Engineer: The target is the tail assembly chaperone, with this sequence: MSDSDINEMVGSLFKELLDSVRVPEPLEVAPGLVVSNPTKKQANELMKATTEEDAQRIIFGDQFDRAMDLFDPQPIQVWNAFMEKYNEHFFRK

The starting minibinder is: MTAIEYVYAALKVGSVEFALFLIQVHHEYGEPGEPDDYISDKEFEELLKAYRERRAEVEAEAANA

Here is the predicted structure of the unmutated complex.
């Protein structure tokens, strides 16, 4: 969204929502590997995912290959610990 | 498969934090008019109980390994 488009939104309900809604900060998994709060599109895609890999692709987006390169050679417990952190960071209140 | 069936499948193989992820995504983002994708408040409580029980089993198994 350009600076011009943002200025056109001033005073709108959409702008009020953007300014008032608070989401958890991005979670840095490793240097340069960051996961953010799911977007509306990602949330919709996650609900239609049929495998754990599909969900992982949605969570990491274009970072998926790099994320799997990091986790795949590690003990499964490392992945489980990451998912615990992910759940605590984005869903627990 | 329904969301609940995917949750129990994840719990069965010991992917307990992924199961919790599914519970939370489908409860928070699911549409009530889509029963295969939606997890109600009542189902959420039942599935959280199943998650906690399964997590305790997996942690006990890891401690004994």
């Amino acid at each position: 969204m350009s600076d011009s488009d943002i200025n056109e939104m001033v005073g709108s309900l959409f702008k009020e929502l953007l300014d008032s809604v608070r989401v958890p900060e991005p979670l840095e998994v490793a240097p340069g590997l960051v996961v953010s709060n799911p977007t509306k599109k990602q949330a919709n895609e996650l609900m239609k995912a049929t495998t754990e890999e599909d969900a992982q692709r949605i969570i990491f987006g274009d970072q998926f290959d790099r994320a799997m390169d990091l986790f795949d050679p590690q003990p499964i417990q490392v992945w489980n610990a990451f998912m615990e952190k992910y759940n605590e960071h984005f869903f627990r209140k | 498969m329904t969301a609940i069936e995917y949750v129990y499948a994840a719990l069965k193989v010991g992917s307990v934090e992924f199961a919790l992820f599914l519970i939370q995504v489908h409860h928070e983002y699911g549409e009530p008019g889509e029963p295969d994708d939606y997890i109600s408040d009542k189902e959420f409580e039942e599935l959280l109980k199943a998650y906690r029980e399964r997590r305790a089993e997996v942690e006990a198994e890891a401690a004994n390994a």

Analyst: All structures and binding outcomes here are computational estimates, and none has been measured.

Engineer: What does Q24N do in the binder's second helix?

Analyst: Predicted binding is greatly improved. Binder Gln24 rests against target Phe91, and Asn24 keeps that contact while adding a hydrogen bond to target Asn87. Being one carbon shorter probably places the amide better. Binder Glu17 gives up its side-chain hydrogen bond to Asn87, and binder Val25 leaves Phe91, but the variant still becomes the current lead.

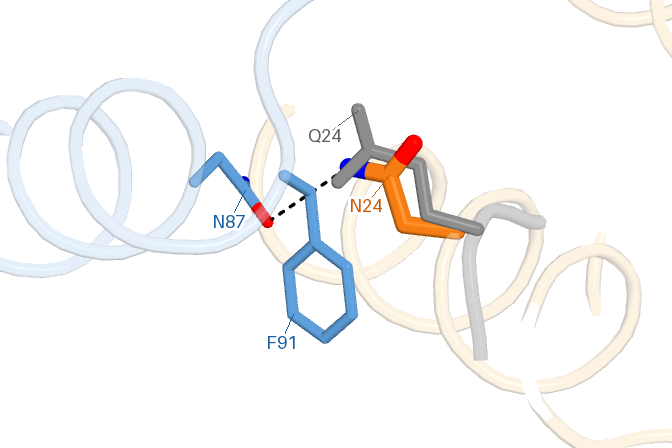
Q24N beside target Asn87 and Phe91, with the old side chain in gray, the new one in orange and target residues in blue. Throughout, dashed lines are the polar contacts of just the one model drawn; the text follows the consensus of the predictions, so the two can differ.

Engineer: Building on that, how about H26F+G30E, in helix 2 and the following loop?

Analyst: Predicted affinity falls sharply. In the current lead, binder His26 lies against target Met47, which Gly30 just grazes. The variant cannot be placed reliably on the target, so there are no new contacts to explain the loss or separate the edits.

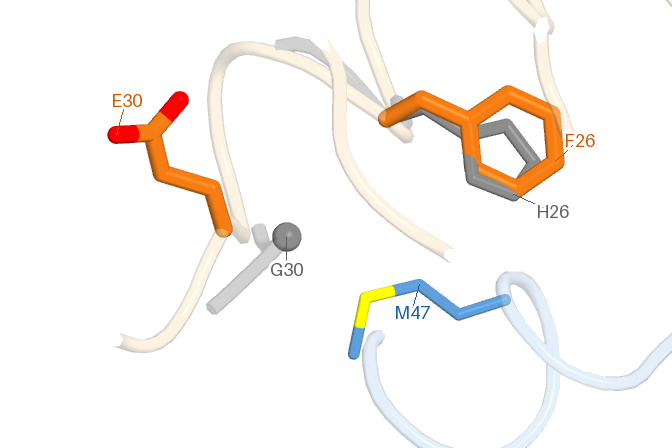
H26F+G30E with target Met47.

Engineer: And with a different loop edit, as H26F+D37V?

Analyst: That pair is predicted to diminish binding. Binder Phe26 meets target Met47 as histidine does, while Val37 trades the aspartate's salt bridge with target Lys48 for nonpolar contact with Met47. Losing the charge pair may matter, though Phe26 is also suspect, since both variants carrying it fare worse.

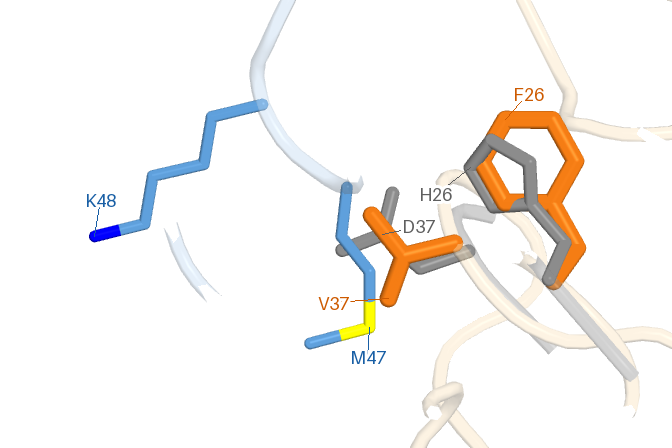
H26F+D37V with target Met47 and Lys48.

Engineer: What happens with D37W+R55W, which puts tryptophans in the loop and helix 3?

Analyst: Predicted binding is reduced. Binder Asp37 and Arg55 form salt bridges with target Lys48 and Glu84, respectively. Trp37 only brushes target Met47, and Trp55 finds no stable partner. Binder Tyr6 gains a hydrogen bond to the backbone of target Thr50, apparently too little to replace the charge pairs.

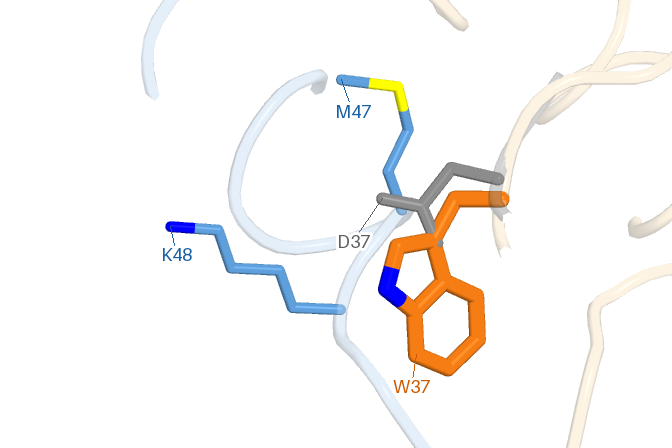
D37W near target Met47 and Lys48.

Engineer: How does E28F+G30Y fare, around the end of helix 2?

Analyst: Predicted affinity falls. Binder Glu28 lies against target Phe91, whereas Phe28 contacts target Lys93 instead. Tyr30, for all its size, makes only the glancing contact with target Met47 that glycine does. The rings seem to add little useful packing, and the current lead still carries Q24N alone.

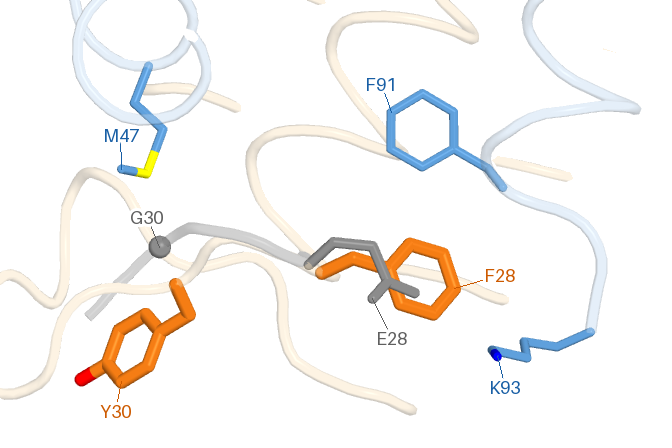
E28F+G30Y with target Met47, Phe91 and Lys93.

Engineer: What about F18Q+R55K, in helices 2 and 3?

Analyst: Predicted binding is essentially unchanged. Binder Gln18 sits against target Glu52 as phenylalanine does, and Lys55 preserves the salt bridge to target Glu84. Binder Glu17 also regains its hydrogen bond to target Asn87. Each replacement appears to do its predecessor's job, and neither is carried forward here.

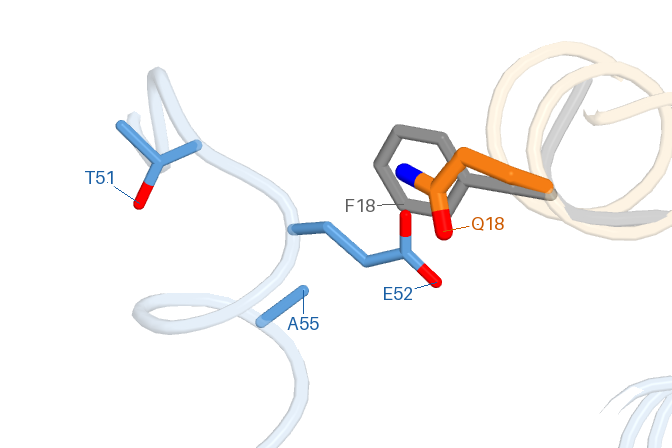
F18Q near target Thr51, Glu52 and Ala55.

Engineer: In the same helices, what comes of V25H+R55Y?

Analyst: There is a large fall in predicted affinity. Binder Val25 touches target Leu46, while His25 also reaches Ala43 and Met47 and hydrogen-bonds to the Ala43 backbone. However, binder Tyr29 loses Met47, and Tyr55 has no lasting contact to replace the salt bridge with target Glu84. Either a polar ring crowding a nonpolar patch or the missing charge could be responsible.

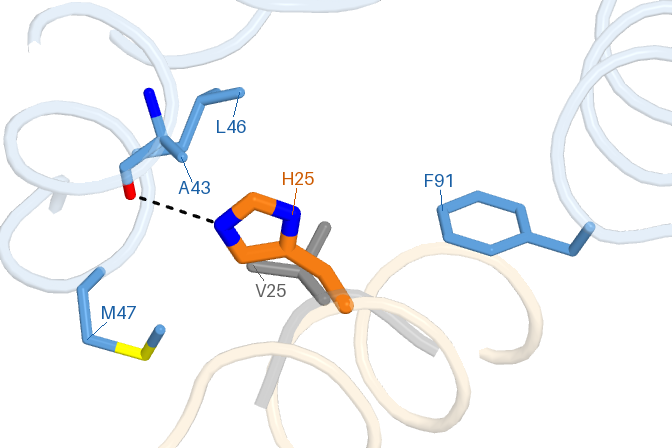
V25H among target Ala43, Leu46, Met47 and Phe91.

Engineer: And E17N+V25L, both on helix 2?

Analyst: Predicted binding is strongly reduced. Binder Glu17 lies along target Met83 and Glu84 and has a backbone hydrogen bond with Asn87. Asn17 avoids the like charge of Glu84 and hydrogen-bonds to target Asn80, but of the old partners it keeps only Met83. Binder Leu25 adds target Met47 to the Leu46 contact. The cost may lie in the shift at position 17 or the extra bulk at 25.

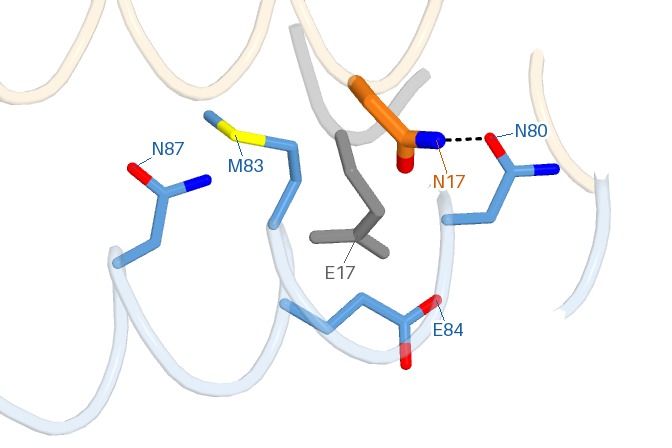
E17N with target Asn80, Met83, Glu84 and Asn87.

Engineer: What does N24S do by itself?

Analyst: It is predicted to diminish binding greatly. Binder Ser24 still touches target Phe91, and binder Val25 returns to that ring, but the hydrogen bond from position 24 to target Asn87 disappears. Serine is probably too short to make it, just as glutamine seems too long.

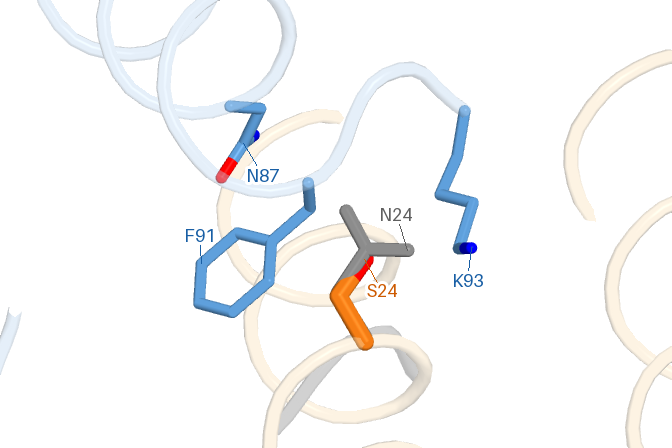
N24S beside target Asn87, Phe91 and Lys93.

Engineer: How about E17G+E28F, at opposite ends of helix 2?

Analyst: Predicted affinity falls steeply. The edits remove the binder glutamates that meet target Met83 and Glu84 at one end and Phe91 at the other, and no dependable bound arrangement emerges. Glycine offers little packing surface and can loosen a helix, but its effect cannot be separated from that of Phe28.

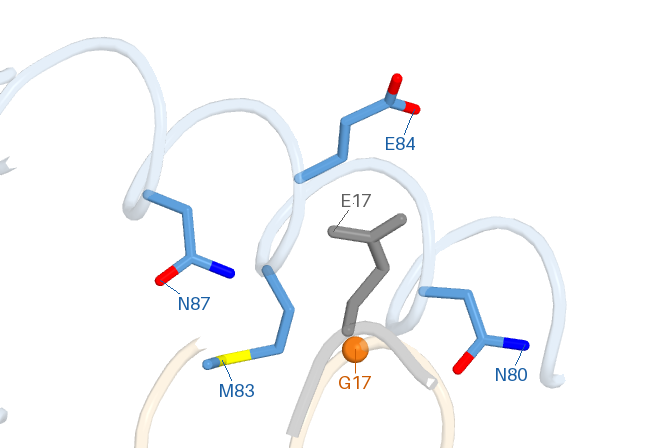
E17G laid onto the current lead's pose, with target Asn80, Met83, Glu84 and Asn87.

Engineer: What is the result of S15K+F18Y, where a loop enters helix 2?

Analyst: This pair is predicted to boost binding. Binder Ser15 hardly reaches target Glu52, whereas Lys15 forms a salt bridge with it. Tyr18 keeps the phenylalanine's packing against Glu52 and adds a hydrogen bond to its backbone, while binder Glu17 recovers its hydrogen bond to target Asn87. Both edits plausibly help by giving Glu52 polar partners, and both join Q24N in the current lead.

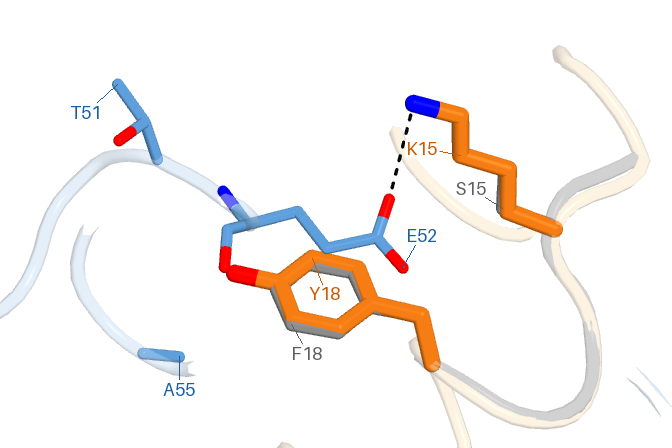
S15K+F18Y with target Thr51, Glu52 and Ala55.

Engineer: On that background, what about N24T?

Analyst: Predicted binding is severely reduced. Binder Asn24 rests on target Phe91, while the threonine variant has no trustworthy placement. Threonine is short and branches near the backbone, which may suit this helical site poorly. The current lead's model lacks the Asn24 hydrogen bond to target Asn87, so losing that bond is not a sufficient explanation.

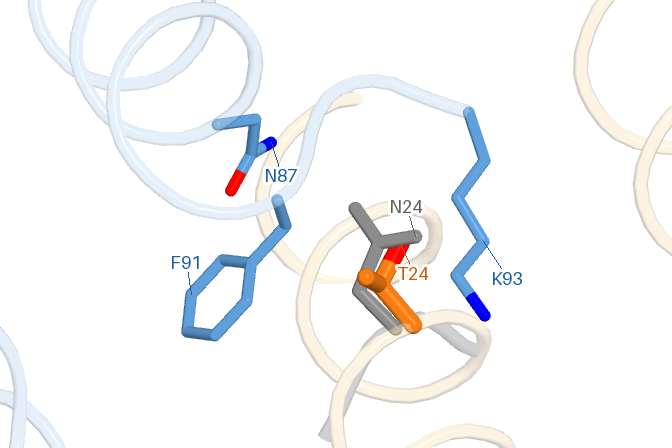
N24T near target Asn87, Phe91 and Lys93.

Engineer: And D37L+R55K, in the loop and helix 3?

Analyst: Predicted affinity rises. In the current lead, binder Arg55 no longer has a consistent partner, and Lys55 restores the salt bridge to target Glu84. Binder Asp37 now lies against target Met47, which Leu37 only skims. Binder Val25 gains Met47, and Asn24 hydrogen-bonds to target Asn87 in place of the Glu17 side chain. The restored bridge may help, but R55K is never tried alone and brings no gain alongside F18Q. Both edits enter the current lead.

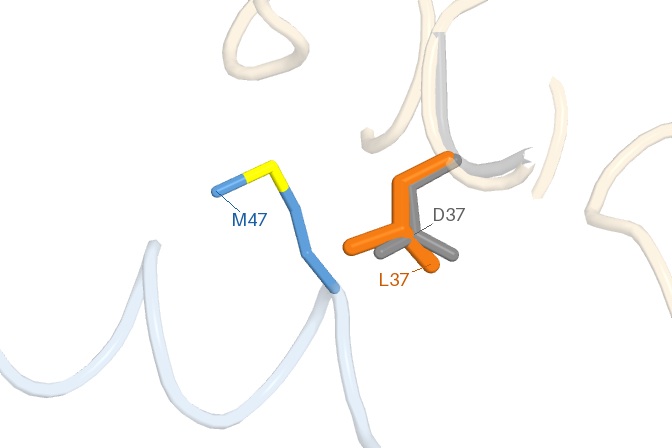
D37L beside target Met47.

Engineer: What do the aromatic edits L20Y+V25F do on helix 2?

Analyst: They are predicted to diminish binding. Binder Tyr20 contacts target Asn87 as leucine does, and Phe25 adds target Ala43 to Leu46 and Met47. Their neighbors shift: binder Phe21 leaves target Ala55 and Met83 for Phe91, while binder Tyr18 picks up Ala55 and moves its hydrogen bond from the backbone of target Glu52 to that of Thr51. The larger rings may push the helix out of its preferred seat.

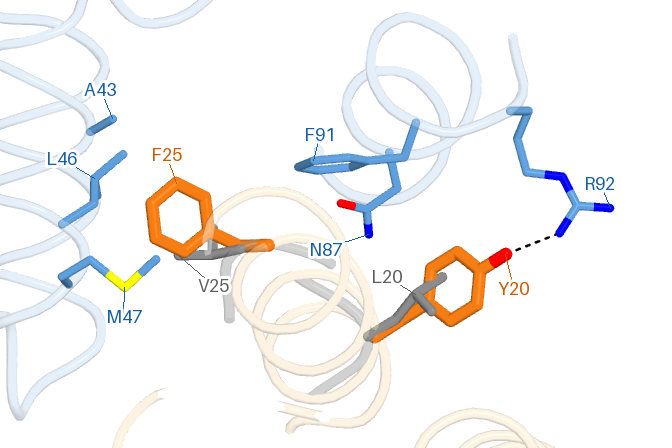
L20Y+V25F with target Ala43, Leu46, Met47, Asn87, Phe91 and Arg92.

Engineer: How does Y18K+H26V compare, on the same helix?

Analyst: Predicted binding is far weaker. The edits remove binder Tyr18, which packs and hydrogen-bonds at target Glu52, and binder His26, which leans on target Met47. Losing those rings may be the cause, but the modelled complex is too uncertain to show what lysine and valine do instead.

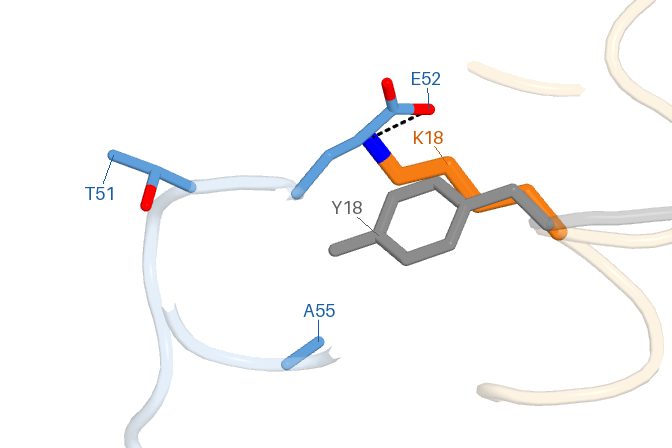
Y18K near target Thr51, Glu52 and Ala55.

Engineer: What about F21G+L37G, in mid-helix 2 and the loop?

Analyst: Predicted affinity falls a long way. Binder Phe21 nestles among target Leu46, Ala55, Ile59, Met83 and Tyr86, whereas Gly21 merely grazes Asn87. Position 37 stays at the fringe of target Met47. Binder His26 gains a hydrogen bond to the Met47 backbone, but Tyr18 loses its bond to target Glu52 and Tyr29 leaves target Pro38. Emptying the hydrophobic pocket is the likeliest cause, although that edit is not isolated.

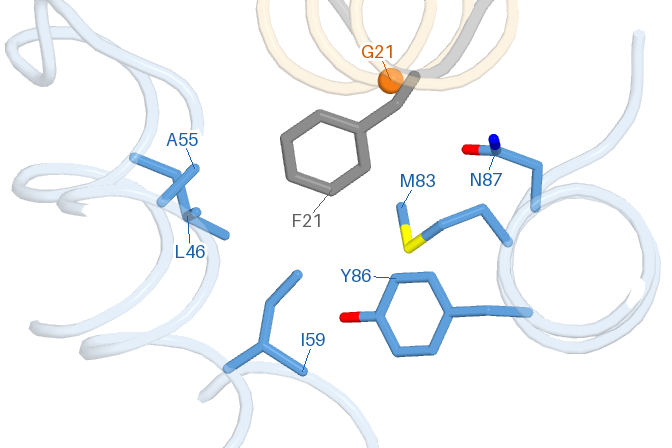
F21G among target Leu46, Ala55, Ile59, Met83, Tyr86 and Asn87.

Engineer: And E17R+Y29H, at the two ends of helix 2?

Analyst: Predicted binding is greatly reduced. Binder Glu17 contacts target Met83, Glu84 and Asn87, and binder Tyr29 spans target Pro38, Ala43, Met47 and Phe91. Arginine could in principle complement Glu84, while histidine offers less nonpolar surface than tyrosine. With no credible docked structure for the variant, the cause stays unresolved.

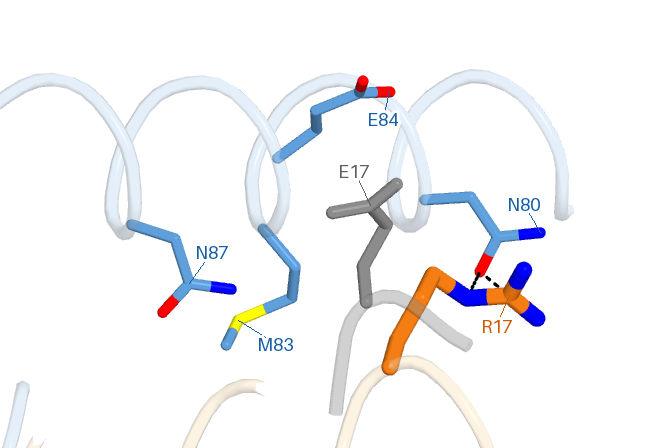
E17R with target Asn80, Met83, Glu84 and Asn87.

Engineer: Which design comes out best overall?

Analyst: The one carrying S15K+F18Y+Q24N+D37L+R55K. Its predicted binding is greatly improved over the start, and its interface is modelled with confidence. Its sequence is: MTAIEYVYAALKVGKVEYALFLINVHHEYGEPGEPDLYISDKEFEELLKAYRERKAEVEAEAANA

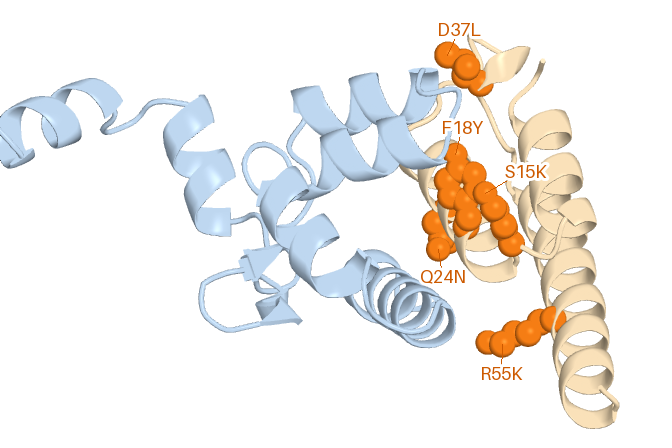
The whole final complex, with the target in pale blue, the binder in pale orange and side chains that differ from the start as orange spheres.

Engineer: So what does this target want from a binder?

Analyst: The predictions favor an interface carried by helix 2, with a nonpolar center. Binder Phe21 fills the pocket around target Leu46, Ile59 and Tyr86, while a compact Val25 and the rings of His26 and Tyr29 gather around target Met47. The clearest preference, supported by single edits, is asparagine at binder position 24, beside target Asn87 and Phe91.

Around that center they favor complementary polar groups: binder Lys15 and Tyr18 at target Glu52, and binder Lys55 at target Glu84. Binder Glu17 stays despite the like charge nearby, as every variant replacing it fares much worse.

They disfavor glutamine, serine or threonine at binder position 24, glycine at 21, larger residues at 25, phenylalanine at 26 or 28, and aromatics in place of the positive charge at 55. Apart from position 24, these preferences come from paired edits, so each is less certain on its own.